# A nanobody interface with a PadR-family regulator

The target is a transcription regulator PadR N-terminal domain-containing protein from Eubacteriales; the sequence used may be just one domain of it. The site is almost entirely helical, and combines a run of glutamates with several basic side chains and a small hydrophobic patch.

Target sequence: MESRFAQQLKKGVLDMVVLRLICERDTYGYELLQELEKKGESFFRLKEGTLYPVLYRLEDNGLIRASWKTGEGRVSPKKYYQITEDGKRVLEEYQEIWERFSACVDRLCGEEGK

Starting nanobody: EVQLVESGGGVVQPGGSLRLSCAASGFTIGDYAMYWYRQAAGIERELIAYITIRGKKDYVDSVKGRFTISRDNSENTMYLQMNSLRAEDTGLYYCARYDLEADRFGRLSNLRLHWGQGTLVTVSS

The two are predicted to dock like this:
């Protein structure tokens, strides 16, 4: 039931949001899905088919890197993602763009400019 | 097309000053974080200073207090004021920005740094 407008907005920021969560701590795909749902208050509830292509893009662009970790008591290793130095710089730039953009939209569409 | 042209390098004595310029074309310099790198002979380029879109500035420890980054959006140009120059500051200086493509669906690809050709700074007596 989500509108096409809401879907378009999410597409435009999804890579940045995922990159931000990985910046806060090293993590793996399933944990990211849970974190997105919790922090996004259901707005960023994603399926694996949506999240993993984002992770592949971020890795392919050198914004994150992966390593395999085996936790004690676990049978299979997990692919953990960590932000790179390039990723931190790109993330900071994109967050500044978002802050500028959202402030401009609020000003143009809101009561503040009256 | 995106172009960056560094200038202002030259030969200077230790303790002297130089002001480097980075003229941008093909984009608005104020819409991007901008970076200064330097490369001494036989060494990889190293980041030395940057300025964000909102004007936040940061420097590596070896140049703090001696170098100042700035930008003039009306001239579409970034600057690096270098004071109290030392022999170890000798090298090729580049300005740079990140370039990251997005398709019509917002999918990001092809991250790279755009650089200029560099301007040479030589600090010698």
């Amino acid at each position: 039931m989500e509108s096409r407008f809401a879907q378009q907005l999410k597409k435009g920021v999804l890579d940045m949001v995922v990159l931000r969560l990985i910046c806060e701590r090293d993590t793996y795909g399933y944990e990211l899905l849970q974190e997105l749902e919790k922090k996004g208050e259901s707005f960023f509830r994603l399926k694996e088919g949506t999240l993993y292509p984002v992770l592949y893009r971020l890795e392919d662009n050198g914004l994150i890197r992966a390593s395999w970790k085996t936790g004690e008591g676990r049978v299979s290793p997990k692919k953990y993602y960590q932000i790179t130095e390039d990723g931190k710089r790109v993330l900071e730039e994109y967050q500044e763009i978002w802050e500028r953009f959202s402030a401009c939209v609020d000003r143009l569409c809101g009561e503040e400019g009256k | 097309e995106v172009q960056l042209v560094e200038s202002g390098g030259g030969v200077v004595q230790p303790g002297g000053s130089l002001r480097l310029s980075c003229a941008a074309s093909g984009f608005t310099i104020g819409d991007y974080a901008m970076y200064w790198y330097r490369q001494a002979a036989g060494i990889e380029r190293e980041l030395i200073a940057y300025i964000t879109i909102r004007g936040k500035k940061d420097y590596v420890d070896s140049v703090k207090g001696r170098f100042t980054i700035s930008r003039d959006n009306s001239e579409n140009t970034m600057y690096l004021q270098m004071n109290s120059l030392r022999a170890e500051d000798t090298g090729l200086y580049y300005c740079a920005r990140y370039d990251l493509e997005a398709d019509r669906f917002g999918r990001l690809s092809n991250l790279r740094l755009h650089w200029g050709q560099g301007t040479l700074v030589t600090v010698s007596s």

Numbering is sequential along each chain and follows no antibody scheme. All structures and binding outcomes here are in silico predictions from a model of the interface, not measurements.

At the start, the nanobody's CDR1 lies against target Arg89 and Glu93, and CDR2 faces target Glu92, Glu96 and Glu99. CDR3 reaches from target Asp86, Val90 and Tyr94 across to Asn61 and Arg57. Each trial makes substitutions in the running best nanobody and is compared with it.

## The helix face from target Asp86 to Glu99

Trial 1 makes Tyr35→Ile and Arg54→Lys, and the modelled interface deteriorates sharply. In the starting design, Tyr35 rests against target Arg89, while Arg54 contacts target Glu96 and forms a salt bridge with Glu99. Lysine keeps the charge, but isoleucine lacks the flat ring that suits an arginine partner. The variant cannot be placed reliably, so that explanation is an inference.

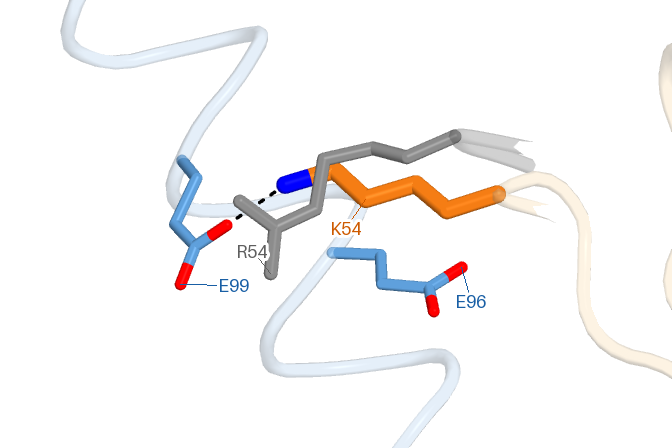
Arg54→Lys beside target Glu96 and Glu99, with the old side chain in gray, the new one in orange and target residues in blue. The close-ups each come from a single predicted structure, whose polar contacts are dashed; the text follows the consensus of the predictions, so the two can differ.

Trial 2 pairs Tyr35→Val with Tyr98→Arg and is strongly disfavored by the calculation. Tyr98 normally hydrogen-bonds to target Asp86 and lies against Val90. No dependable binding geometry emerges, but the pair removes two aromatic rings and could put a positive charge near target Arg89.

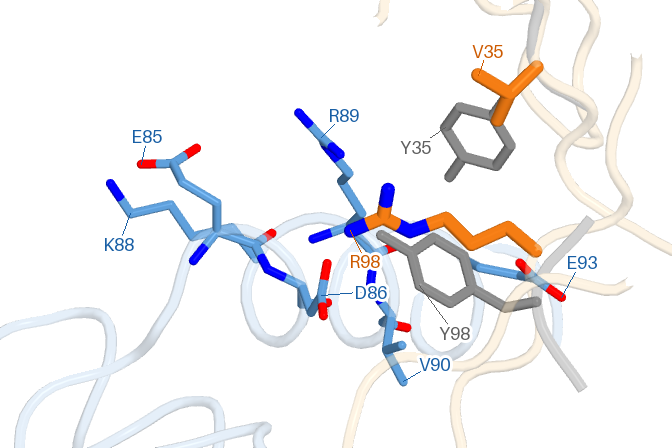
Tyr98→Arg and Tyr35→Val, overlaid on the earlier pose near target Asp86, Arg89 and Val90.

With Tyr98→Asp and Gly106→His in trial 3, the modelled interface again deteriorates greatly. Gly106 has no stable target contact, and the variant's contacts are uncertain. Aspartate probably cannot cover target Val90 as a ring does, and may be repelled by target Asp86. Replacing glycine could also strain the loop.

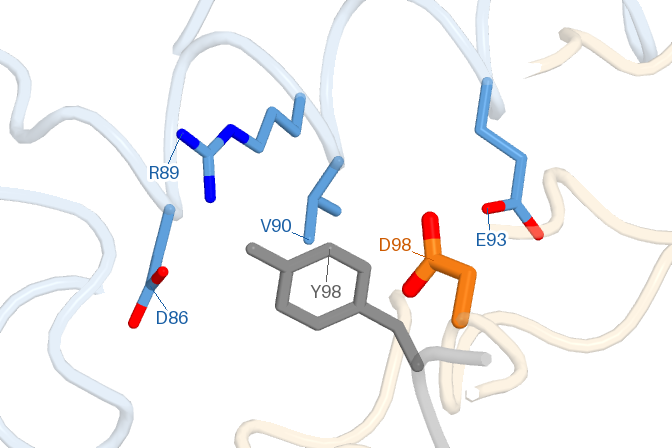
Tyr98→Asp, overlaid on the earlier pose beside target Asp86, Arg89 and Val90.

Trial 4 combines Arg54→Asn, Arg107→Glu and Leu111→Asn, which the calculation heavily disfavors. Arg107 originally lies along target Arg57, and Leu111 sits against target Asn61 and Leu63. Without a trustworthy pose, we can only suspect two costs: a lost charge opposite target Glu99, and a polar amide where leucine offered hydrophobic packing.

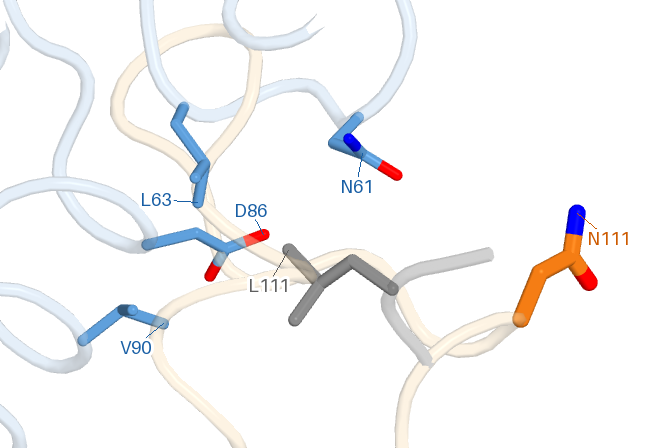
Leu111→Asn, superimposed on the earlier pose near target Asn61, Leu63 and Val90.

Trial 5 introduces Thr52→Ser, Arg54→Ser and Arg107→Ser, and the modelled interface deteriorates. Serine could in principle keep the hydrogen bond that Thr52 makes to target Glu96, but it has neither the reach nor the charge of arginine. The new contacts are unresolved, and the starting design remains the running best.

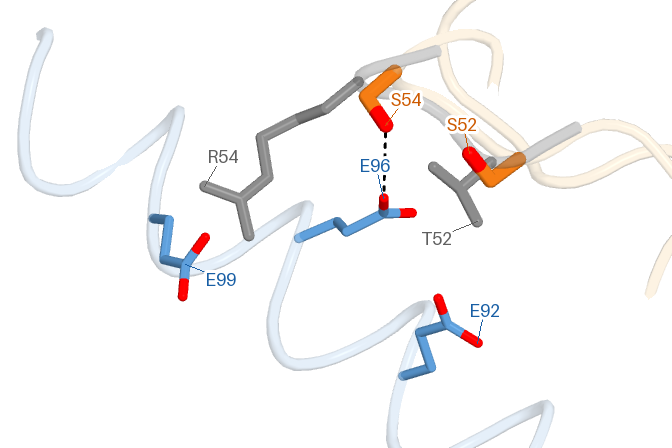
Arg54→Ser and Thr52→Ser with target Glu92, Glu96 and Glu99.

## CDR1 and CDR2 opposite target Glu93 and Glu96

In trial 6, Tyr32→Arg and Thr52→His leave the modelled interface about level, and neither is carried forward. Tyr32 only grazes target Glu93, whereas Arg32 forms a salt bridge with it. His52 hydrogen-bonds to target Glu92 instead of Glu96. Meanwhile binder Lys56 loses its salt bridge to target Glu92, Arg54 loses packing against target Glu96, and Arg107 comes close to the like-charged target Arg57. Gains and losses appear to cancel.

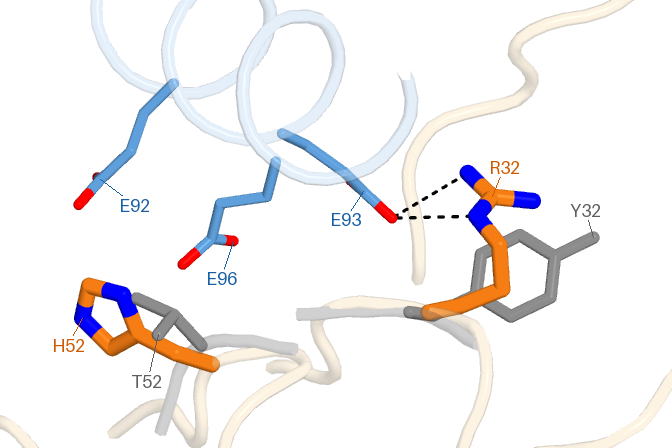
Thr52→His and Tyr32→Arg facing target Glu92, Glu93 and Glu96.

Trial 7, with Asp31→Pro, Tyr32→Phe and Tyr98→Gly, is strongly disfavored. Binder positions 31 and 32 make little contact beforehand, so suspicion falls on removing the side chain that spans target Asp86 and Val90. Proline might also distort CDR1, and there is no reliable structure to distinguish these effects.

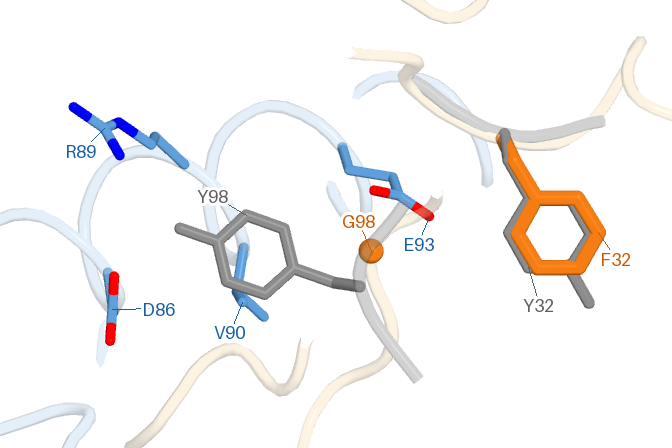
Tyr98→Gly and Tyr32→Phe, overlaid on the earlier pose with target Asp86, Val90 and Glu93.

Trial 8 makes Tyr35→Gln and Ile53→Val, and the calculation disfavors it. Ile53 nestles against target Glu96 and Ile97, with a backbone hydrogen bond to the former. Both substitutions reduce nonpolar surface and may loosen packing, although the variant's placement is unclear.

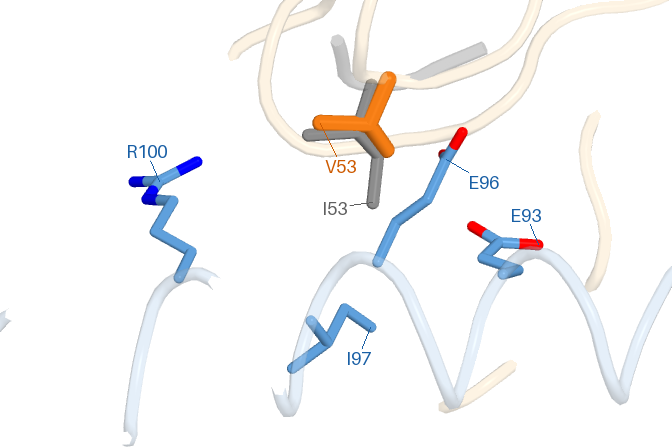
Ile53→Val next to target Glu96 and Ile97.

Trial 9 makes Tyr32→Arg and Arg107→Asn, and the modelled interface improves. Arg32 again forms a salt bridge with target Glu93. Asn107 still lies against target Arg57, but no longer sets one positive charge beside another. Either change may help, and both enter the running best.

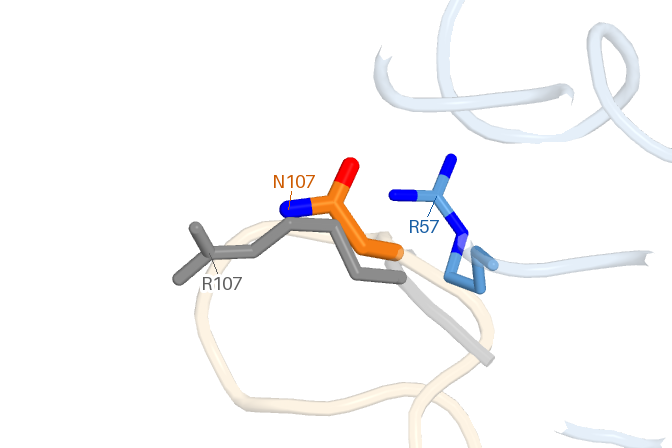
Arg107→Asn beside target Arg57.

## CDR3 near target Asn61, and the charges of CDR1 and CDR2

Under Ile53→Tyr, Leu100→Arg and Leu111→Lys in trial 10, the modelled interface deteriorates severely. In the running best, Leu100 covers target Val90, Glu93 and Tyr94, and Leu111 covers target Asn61, Leu63 and Val90. Burying charges in this partly hydrophobic patch is probably costly, and tyrosine may crowd binder position 53. The model settles on no clear arrangement.

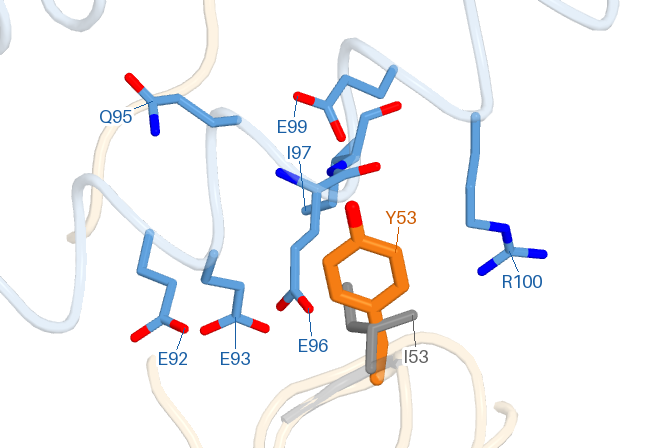
Ile53→Tyr, superimposed on the earlier pose among target Glu93, Glu96, Ile97 and Arg100.

Trial 11 brings Arg54→Asp and Gly106→Asp, and is heavily disfavored. Arg54 now forms salt bridges with target Glu96 and Glu99, while Gly106 still has no steady partner. The variant's contacts cannot be assigned, but reversing the charge at 54 would be expected to turn attraction into repulsion.

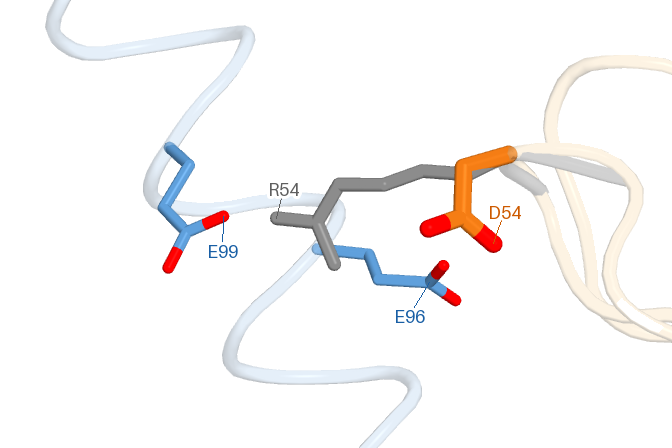
Arg54→Asp, overlaid on the earlier pose opposite target Glu96 and Glu99.

Trial 12 combines Arg32→Tyr with Ser109→Pro, and the modelled interface deteriorates sharply. The salt bridge to target Glu93 gives way to a glancing contact. Ser109 only brushes target Asn61, and Pro109 does no more with target Arg57 and Tyr94. Binder Tyr98 also loses its hydrogen bond to target Asp86, which suggests that proline's rigid backbone may disturb CDR3 more widely.

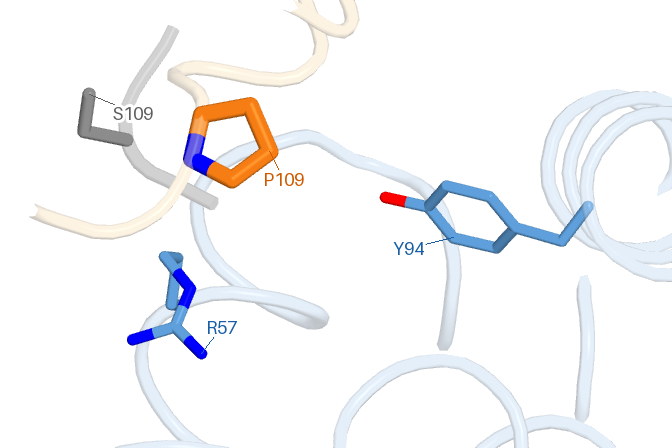
Ser109→Pro with target Arg57 and Tyr94.

Trial 13 combines Arg32→Val with Asp58→Lys, and is favored by the calculation. The direct contacts do not explain this: Val32 gives up the salt bridge to target Glu93, and neither residue at 58 has a steady partner. Elsewhere, binder Tyr50 gains a hydrogen bond to target Glu92, and Leu108 settles against target Asn61. Exchanging an acid for a base may suit the nearby acidic helix. Both substitutions are carried forward.

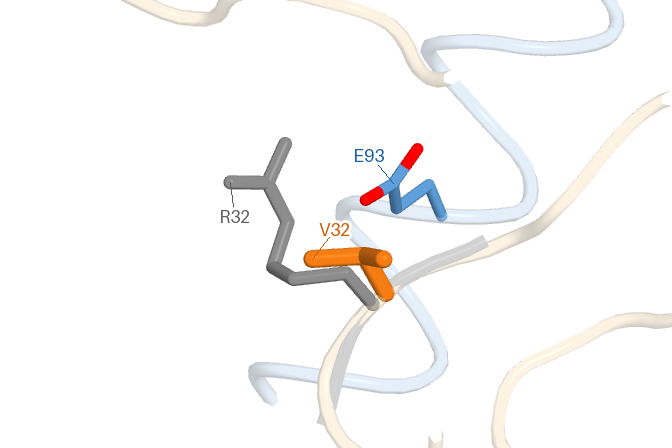
Arg32→Val beside target Glu93.

In trial 14, Leu108→Asp and Ser109→Leu are strongly disfavored. Leu108 meets target Asn61 through packing and a backbone hydrogen bond, while Ser109 hardly reaches it. Aspartate would remove nonpolar surface and could approach target Asp15, though the variant has no credible pose to confirm this.

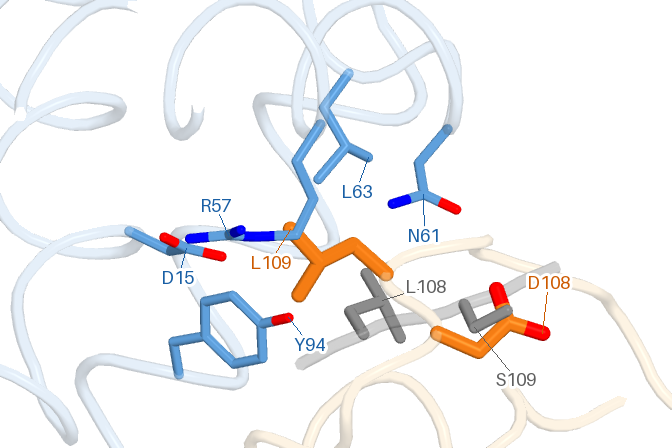
Leu108→Asp and Ser109→Leu, overlaid on the earlier pose near target Asp15, Arg57 and Asn61.

## The surfaces around target Arg57 and Arg89

Trial 15 introduces Val32→Arg, Arg54→Lys and Asn107→Trp. The modelled interface improves, and all three join the running best. Arg32 restores the salt bridge to target Glu93, and Lys54 keeps arginine's contacts with target Glu96 and Glu99. Where Asn107 meets only target Arg57, the broad indole of Trp107 also reaches target Lys11 and Asp15. No single substitution can take the credit, but the tolerance of Lys54 here points to Ile35 as the likelier problem in trial 1.

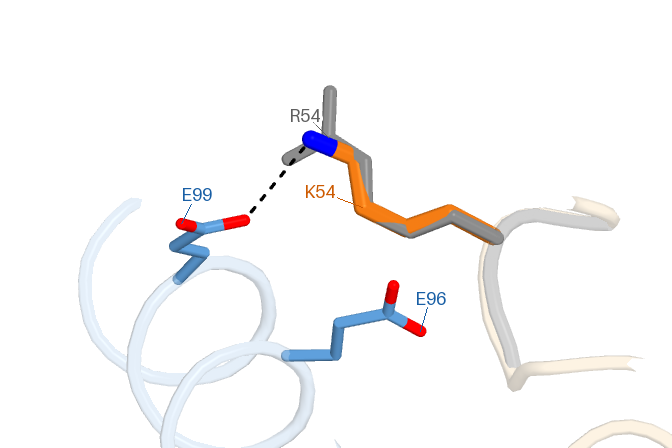
Arg54→Lys facing target Glu96 and Glu99.

Trial 16 makes Asp31→Arg and Tyr35→Trp, which the calculation disfavors by a wide margin. Asp31 now forms a salt bridge with target Arg100, so arginine there could be repelled. Tryptophan is aromatic, but may be too bulky for the place Tyr35 occupies against target Arg89. Both ideas are tentative because the new geometry is undetermined.

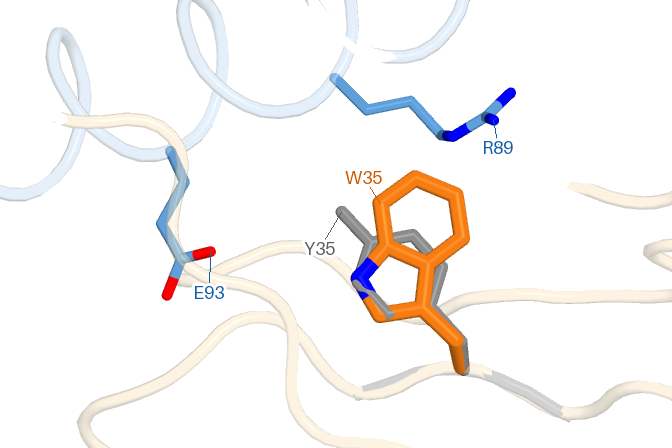
Tyr35→Trp, superimposed on the earlier pose with target Arg89 and Glu93.

With Tyr50→Asn, Lys54→Arg and Trp107→Ser in trial 17, the modelled interface deteriorates. Asn50 loses the hydrogen bond to target Glu92, and Ser107 keeps none of tryptophan's packing. Binder Leu47, Lys56 and Leu108 also lose interactions with target Arg89, Glu96 and Asn61, respectively. Arg54 adds a salt bridge to target Glu96, apparently too little to offset the two shortened side chains.

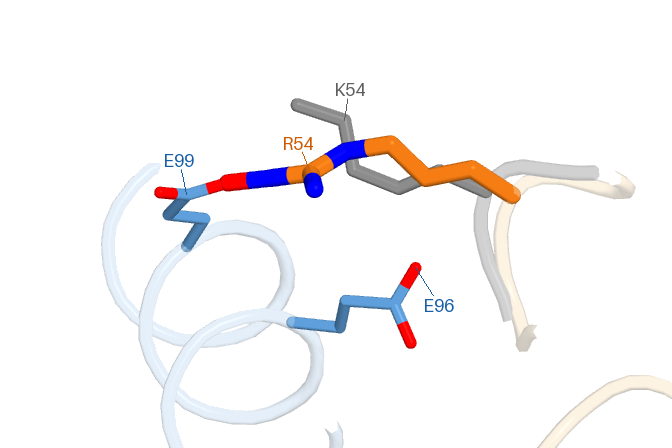
Lys54→Arg beside target Glu96 and Glu99.

Trial 18 makes Tyr35→Arg, Trp107→Tyr and Leu108→Met, and is strongly disfavored. Arg35 only skims target Val90 and the like-charged Arg89. Tyr107 still contacts target Lys11 and Arg57 but loses Asp15. Met108 leaves target Asn61 for Asp15 and Tyr94, with a backbone hydrogen bond to Arg57. Binder Tyr50, Lys56 and Tyr98 lose their polar links to target Glu92, Glu96 and Asp86, suggesting that the disturbance spreads along the helix.

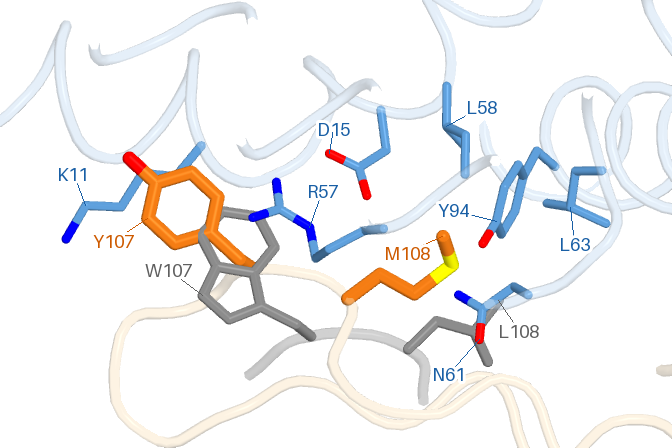
Leu108→Met and Trp107→Tyr among target Lys11, Asp15, Arg57, Asn61 and Tyr94.

## The interface as a whole

The best design overall is that of trial 15, which differs from the start by Tyr32→Arg, Arg54→Lys, Asp58→Lys and Arg107→Trp. The calculation strongly favors it over the start, and its interface is predicted with moderate confidence.

Final nanobody: EVQLVESGGGVVQPGGSLRLSCAASGFTIGDRAMYWYRQAAGIERELIAYITIKGKKKYVDSVKGRFTISRDNSENTMYLQMNSLRAEDTGLYYCARYDLEADRFGWLSNLRLHWGQGTLVTVSS

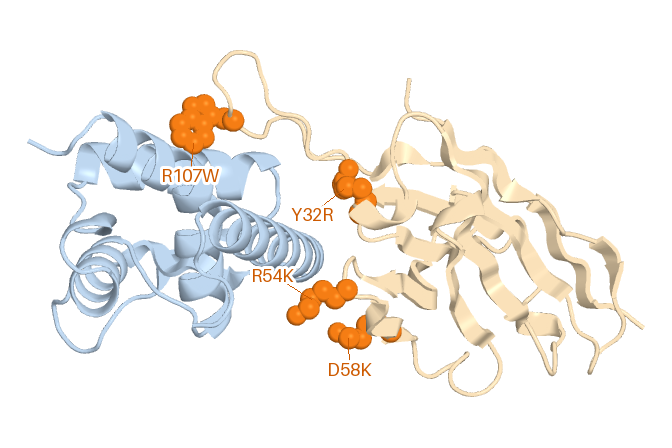
The final complex, with the target in pale blue, the binder in pale orange and side chains that differ from the start as orange spheres.

Every trial changes several residues, so preferences at single positions remain inferences. At the center, the predictions favor binder Tyr35 and Tyr98 against the target's Asp86, Arg89 and Val90 surface; every variant replacing either is disfavored. They also favor aliphatic packing from binder Ile53, Leu100, Leu108 and Leu111, which together cover target Ile97, Tyr94, Val90, Leu63 and Asn61.

Along the glutamates, the predictions favor basic side chains. In the final model, binder Arg32, Lys54, Lys56 and Lys58 pair with target Glu93, Glu99, Glu96 and Glu92, respectively, and binder Tyr50 hydrogen-bonds to the last of these. Charge matching is local, however: binder Asp31 faces target Arg100, and a large neutral ring at binder position 107 suits the edge formed by target Lys11, Asp15 and Arg57.

The predictions weigh against replacing the central tyrosines, putting polar or charged residues in place of the CDR3 leucines, removing the positive charge at binder position 54, or introducing proline at 109. They favor an aromatic and aliphatic center, bordered by charges that complement their nearest target neighbors.